# Substitutions in a nanobody against a PilZ domain-containing protein

A helical phenylalanine lay at the heart of the binding site on this PilZ domain-containing protein, with leucines, isoleucines and a valine along the same helix and a strand nearby. The nanobody met this surface with its three binding loops (CDR1 to CDR3) and part of its framework. All structures and binding changes here were computed, not measured.

Target sequence: MIVEHFSNGDLNLHVCNISAHGFMVDDAHSLSRGDRVIIRLPVVGRIEAYVIWTRDERAGFQFERIIRLDDFVAIIDTLQPNPRLRRNR

Starting nanobody: EVQLVESGGGLVQPGGSLTLSCAASGSISNADLLAWYRQAPGKKRELVAGISREGETIYMDSVKGRFTISRDNAKNSVYLQMNSLRAEDTAVYYCAAYFGIDIDYLRPLDYWGQGTLVTVSS

The two are predicted to dock like this:
Amino acid sequence: MIVEHFSNGDLNLHVCNISAHGFMVDDAHSLSRGDRVIIRLPVVGRIEAYVIWTRDERAGFQFERIIRLDDFVAIIDTLQPNPRLRRNR
Amino acid sequence: EVQLVESGGGLVQPGGSLTLSCAASGSISNADLLAWYRQAPGKKRELVAGISREGETIYMDSVKGRFTISRDNAKNSVYLQMNSLRAEDTAVYYCAAYFGIDIDYLRPLDYWGQGTLVTVSS
Repeated sequence: MIVEHFSNGDLNLHVCNISAHGFMVDDAHSLSRGDRVIIRLPVVGRIEAYVIWTRDERAGFQFERIIRLDDFVAIIDTLQPNPRLRRNR
Repeated sequence: EVQLVESGGGLVQPGGSLTLSCAASGSISNADLLAWYRQAPGKKRELVAGISREGETIYMDSVKGRFTISRDNAKNSVYLQMNSLRAEDTAVYYCAAYFGIDIDYLRPLDYWGQGTLVTVSS
């Protein structure tokens, strides 16, 4: 997944998980606490985040704000299989 | 990792009340969203109510003022209090818990119960 670092340019990181509060990667290199990035999400679009911890090759990011509950539900609805929605692939 | 089991469904007359419970086999305190969905015959599954980690709630318009979602993290449980039940509330009700999203695979990390039937009938 492409993550735009404000100083280091685009990074190709493996995002393990995204929550309403932030995300975690497991292949981080040369990231420091407080580093700012932009990630693109469904529904929300581009959202700013910053590194809150690093450990080994893992890094945790916090979004600049918590994703609103209705936006988070909309993201889930976009991604969730539904009996009334066709699954393509 | 987490199994969800709904209970409390049954047959009830219009105007009656039911409390649905959802027991989780593990901690739900870190779930981004705990939700009740329902699916009536011939209809799409629809969100009935949701509660965030922070306690923010949402409800579908037709249940506002009649249904209340709540959670008890110590008991790993989610509840749906249903009051003033109507025939159109008849459905299978599902509990769901969301622990984040894998954006690369476009998959939520979610767990679902098997459902509990609620029938509202004279």

Numbering runs sequentially along each chain, not by an antibody scheme. Each variant was compared with its parent, the best design up to that point. All substitutions were in the nanobody.

## Ser52Met

Ser52 in CDR2 rested against target Leu69. With methionine there, predicted affinity fell, and the parent was kept. The variant could not be placed reliably; the longer side chain may have lacked room.

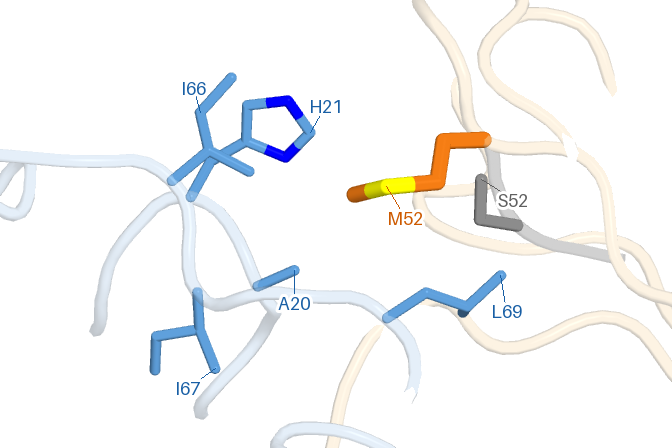
Ser52Met near target His21, Ile66 and Leu69, with the old side chain gray, the new one orange and target residues blue. In every panel, a dashed line is a polar contact in that particular model; the text goes by what most predictions agree on, which may be fewer bonds.

## Phe99Tyr + Leu106Phe

In CDR3, the Phe99 backbone hydrogen-bonded to target Asn17, and Leu106 touched target Leu79. Computed binding stayed about level, and neither substitution was retained. The modelled arrangement was too uncertain to explain why.

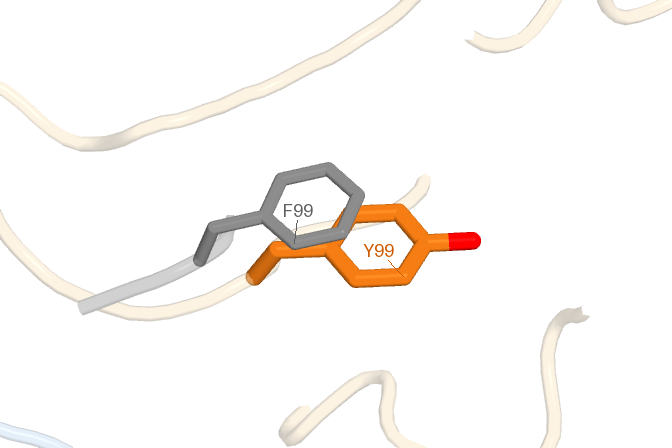
Phe99Tyr, with no target residue near enough to draw.

## Ile58Leu

Ile58 in CDR2 lay against target Leu69. The leucine variant was predicted to bind about as tightly as the parent and was set aside. Leucine reached target Leu69 and Asp70, but the nanobody shifted and lost CDR3 contacts with target Met1, Ile75 and Gln80, perhaps offsetting any gain.

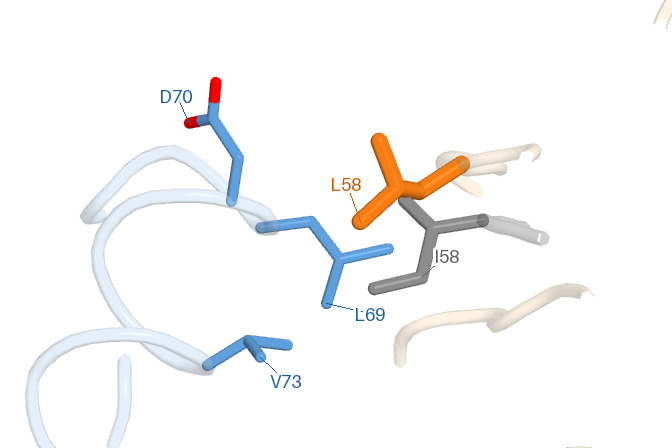
Ile58Leu beside target Leu69, Asp70 and Val73.

## Ile58Val

Valine shortened the same side chain next to target Leu69. Predicted affinity hardly moved, so isoleucine stayed. Valine held that contact despite a shift in the nanobody's position, suggesting that several aliphatic shapes could serve here.

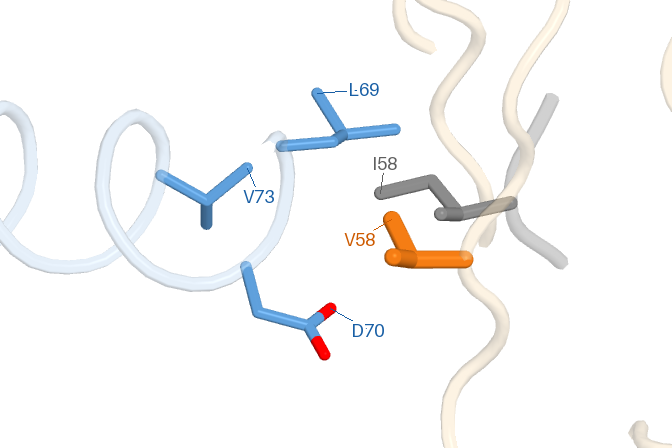
Ile58Val beside target Leu69, Asp70 and Val73.

## Asp110Gly

Asp110 in CDR3 formed a hydrogen bond with target Gln80. Computed binding went up with glycine, and this variant became the parent. Gly110 made no consistent target contact, but framework Arg45 gained a hydrogen bond to the backbone of target Pro83. Glycine may have let the loop settle, or spared the cost of stripping water from a carboxylate.

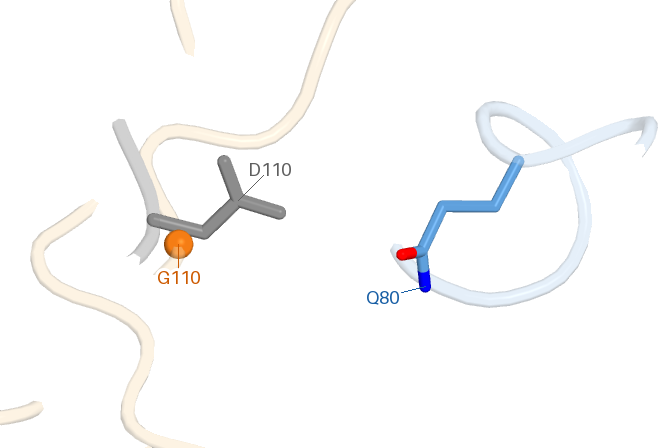
Asp110Gly near target Gln80.

## Asp32Gln + Asp104Tyr

Asp32 in CDR1 touched target Ser19, Ala20 and Phe72 and hydrogen-bonded to the Ala20 backbone. Asp104 in CDR3 hydrogen-bonded to target His14. Together, the substitutions were predicted to destabilize the complex and were dropped.

Gln32 still touched target Ser19 and Phe72, and Tyr104 lay against His14, but both hydrogen bonds disappeared, as did the one from nanobody Arg45. These losses, with others in CDR2, probably outweighed new framework contacts. Neither substitution could be blamed alone.

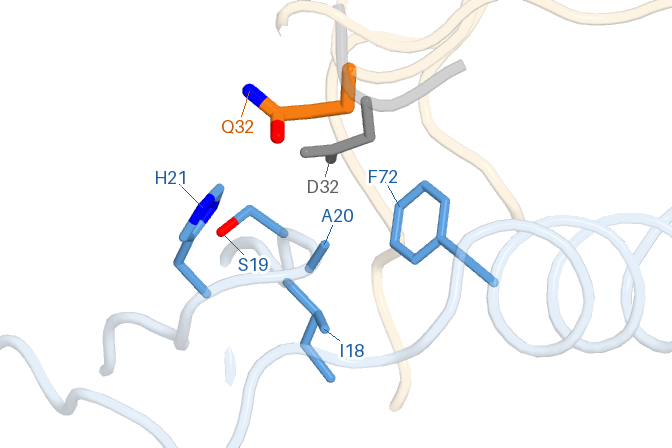
Asp32Gln among target Ser19, Ala20 and Phe72.

## Pro108Tyr

Pro108 in CDR3 nestled against target Ile76, Leu79 and Gln80. Predicted affinity decreased sharply with tyrosine, and proline was kept. No dependable binding geometry emerged. Proline's compact ring may have both fitted the helix surface and held the loop in shape.

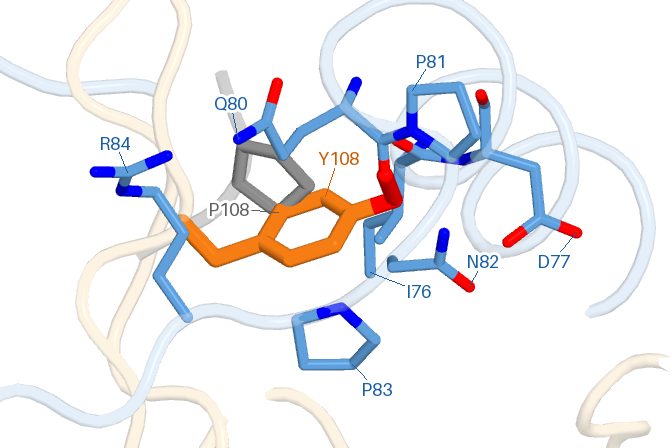
Pro108Tyr near target Ile76, Gln80 and Pro83.

## Ser52Met on the Gly110 parent

Methionine again replaced Ser52, which still touched target Leu69. The variant was predicted to bind much more weakly and was discarded. Its placement was again uncertain, but a loss in both backgrounds supported the idea of limited space.

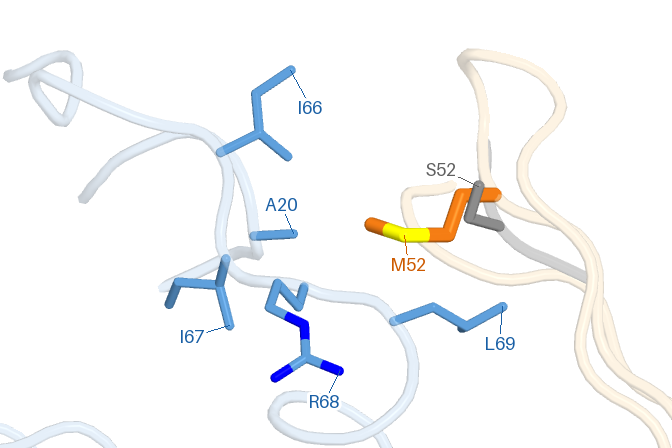
Ser52Met near target Ala20, Ile66 and Leu69.

## Gly50Asp + Phe99Tyr

Gly50 in CDR2 only grazed target Leu69, while the Phe99 backbone hydrogen-bonded to target Asn17. Computed binding went down steeply, leaving the parent in place. The model gave no trustworthy structure. A charge beside a hydrophobic patch could have been costly, although the aspartate was never tested alone.

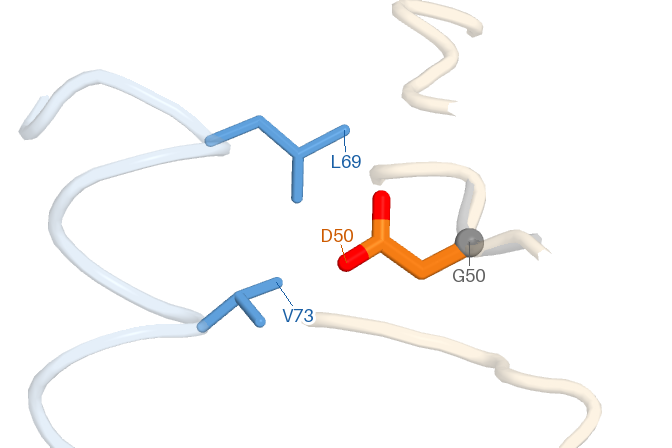
Gly50Asp, overlaid on the parent's pose, near target Leu69 and Val73.

## Gly50Tyr + Asp102His

Gly50 had only marginal contact with target Leu69, as did CDR3's Asp102 with target Asn17. Predicted affinity fell far below the parent's, and the pair was rejected. No reliable contacts could be read. Both variants that replaced Gly50 fared badly, hinting at little room there, though each carried a second substitution.

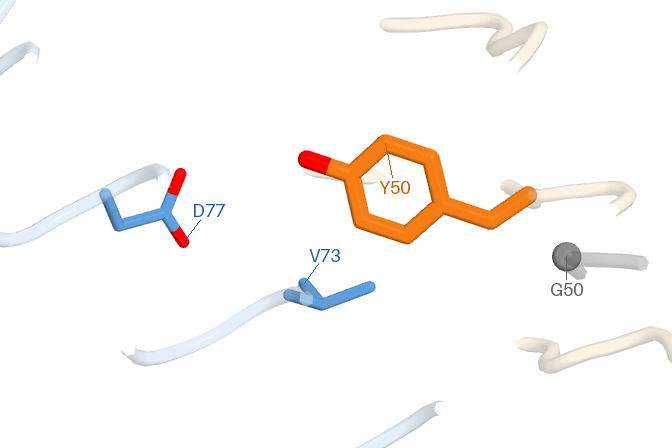
Gly50Tyr near target Val73 and Asp77.

## Leu109Tyr

Leu109 in CDR3 brushed target Asn17. With tyrosine, predicted affinity decreased, so leucine remained. Tyr109 lay against target Arg89 and hydrogen-bonded to it, while nanobody Arg45 lost its bond to target Pro83. A new bond at the target's presumably mobile chain end may have been worth little.

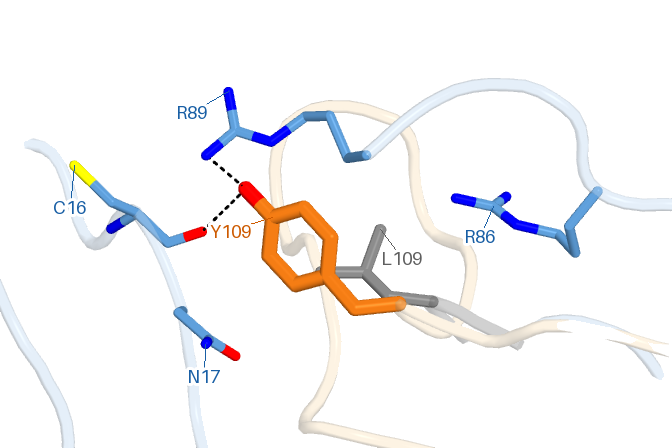
Leu109Tyr near target Asn17, Arg86 and Arg89.

## Pro108Leu

Leucine replaced the proline that contacted target Ile76, Leu79 and Gln80. This was predicted to destabilize the complex greatly and was not carried forward. As with tyrosine, the binding geometry was unresolved. Hydrophobic character alone apparently could not stand in for proline's shape or backbone restraint.

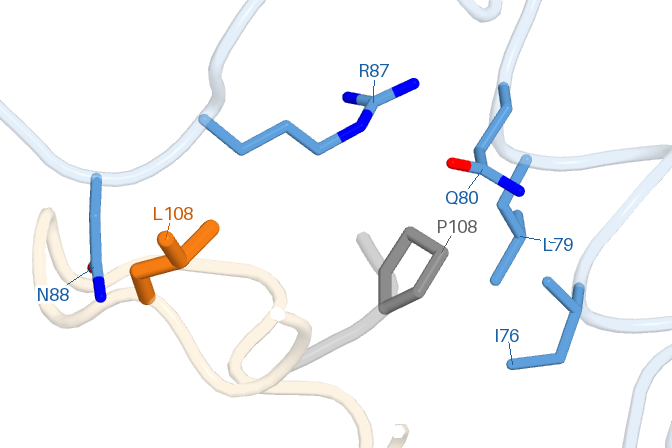
Pro108Leu, overlaid on the parent's pose, beside target Ile76, Leu79 and Gln80.

## Leu106Trp

Leu106 leaned on target Leu79. The tryptophan variant was predicted to bind more weakly, and the parent stood. The larger ring found no partner beyond Leu79, and nanobody Arg45 lost its hydrogen bond, so the bulk may have disturbed the fit without adding useful packing.

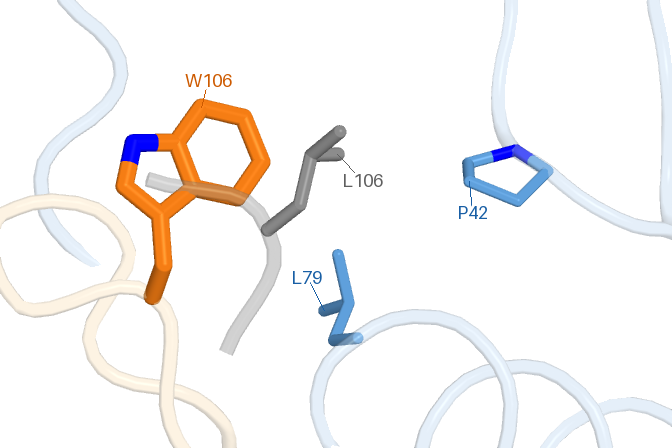
Leu106Trp near target Pro42 and Leu79.

## Ile103Met

Ile103 in CDR3 contacted target Met1, Val15 and Ile18. Predicted affinity rose with methionine, giving a new parent. Met103 lay along target Val15, Cys16, Asn17 and Ile18, and its backbone hydrogen-bonded to that of Cys16. A flexible, unbranched side chain probably let the loop pair more closely with the target strand while keeping hydrophobic contact.

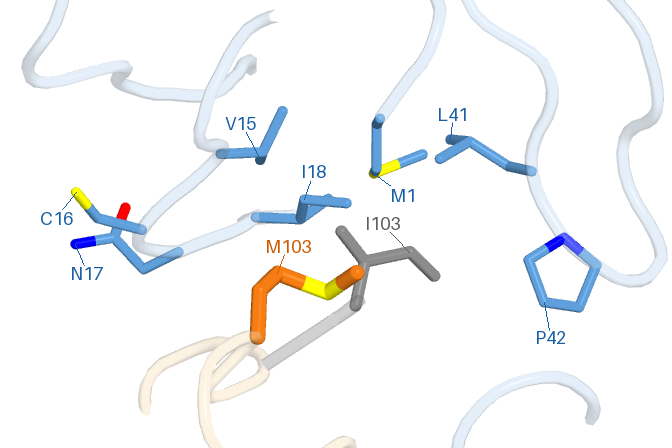
Ile103Met beside target Met1, Val15, Cys16 and Ile18.

## Arg53Gln + Asp104Arg

Arg53 in CDR2 touched and hydrogen-bonded to target His21, and Asp104 hydrogen-bonded to target His14. The double variant was predicted to bind more tightly and became the parent.

Each new side chain touched its histidine without a hydrogen bond. The nanobody shifted, and its Ile101 gained contact with target Phe72. That hydrophobic packing may have repaid the lost bonds, but the gain could be credited only to the pair.

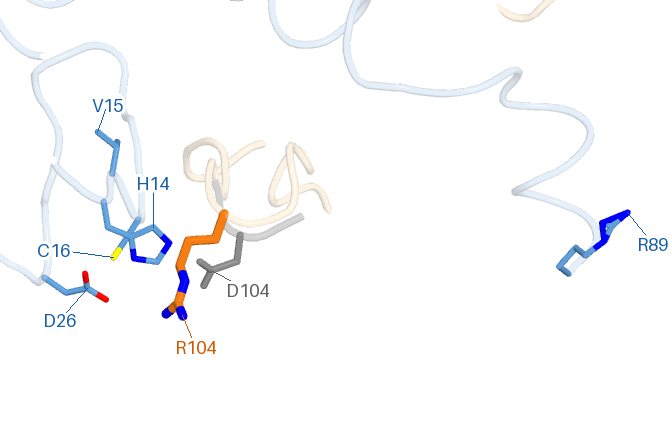
Asp104Arg near target His14, Cys16 and Asp26.

## Gly100Val

Gly100 in CDR3 skimmed target Ile18, Ser19 and Phe72. Computed binding went down markedly with valine, so glycine stayed. Val100 made only faint contact with the target strand, and nanobody Gln53 lost touch with target His21. The contacts did not explain so large a loss; the loop may have needed glycine's backbone freedom.

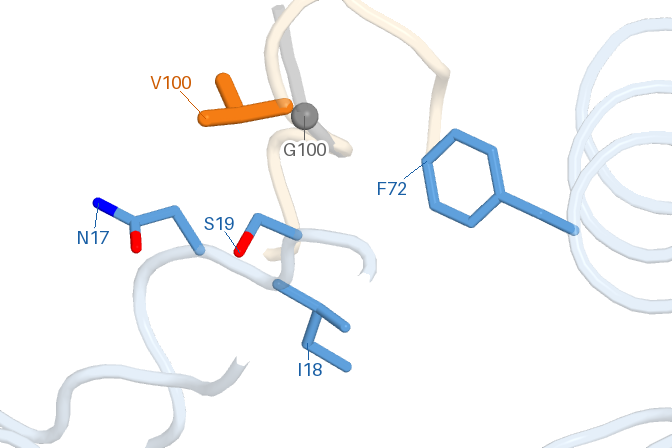
Gly100Val among target Asn17, Ile18, Ser19 and Phe72.

## Asp102Glu + Arg104Trp

Asp102 scarcely reached target Cys16, while Arg104 rested on target His14. Predicted affinity decreased greatly, and neither substitution was kept. Glu102 only grazed target Cys16 and Asn17, and Trp104 did likewise with His14 and Cys16. Looser contact with the histidine may have contributed, but the two effects could not be separated.

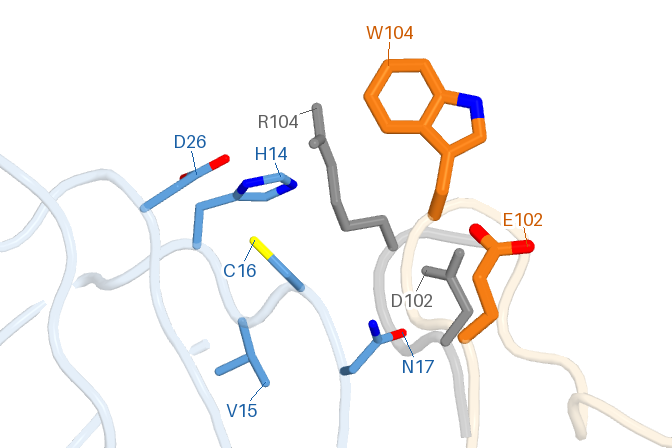
Asp102Glu + Arg104Trp near target His14, Cys16 and Asn17.

## The final design

The best design carried Arg53Gln + Ile103Met + Asp104Arg + Asp110Gly. It was predicted to bind far more tightly than the starting nanobody, with a confidently modelled interface.

Final sequence: EVQLVESGGGLVQPGGSLTLSCAASGSISNADLLAWYRQAPGKKRELVAGISQEGETIYMDSVKGRFTISRDNAKNSVYLQMNSLRAEDTAVYYCAAYFGIDMRYLRPLGYWGQGTLVTVSS

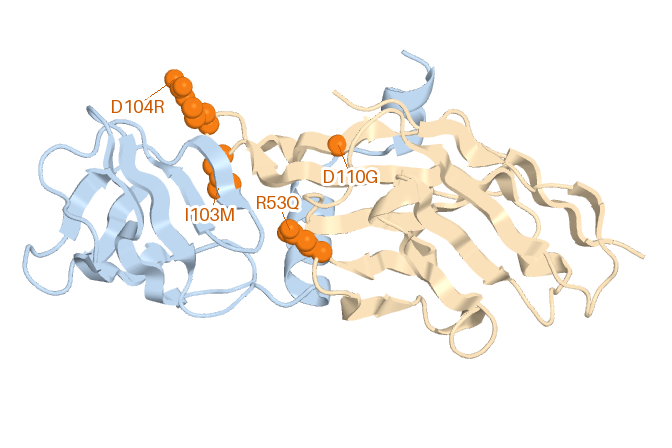
The final complex, with the target pale blue, the nanobody pale orange and side chains that differ from the start as orange spheres.

## What the predictions favored

The predictions favored a CDR3 that bridged the target's strand and helix. Hydrophobic Ile101 and Met103 paired their backbones with target Ile18 and Cys16, and Ile101 also covered target Phe72, Ile75 and Leu79. Compact Pro108 and aromatic Tyr98 met target Ile76 and Gln80, with the tyrosine hydrogen-bonding to the glutamine.

Around this core, aliphatic Leu33, Leu47 and Ile58 covered target Val73, and position 58 tolerated leucine or valine. Acidic Asp32, Glu54 and Glu56 supplied hydrogen bonds to target Ala20, His21 and Leu69, respectively. Glycine was preferred to aspartate at nanobody position 110, and Gln53 and Arg104 were favored together.

The predictions argued against larger side chains at nanobody Ser52, Gly100 and Pro108, against tryptophan at 106 and tyrosine at 109, and, less certainly, against replacing Gly50 or Asp32. Close fit and backbone pairing appeared to matter more than added bulk or an extra side-chain hydrogen bond.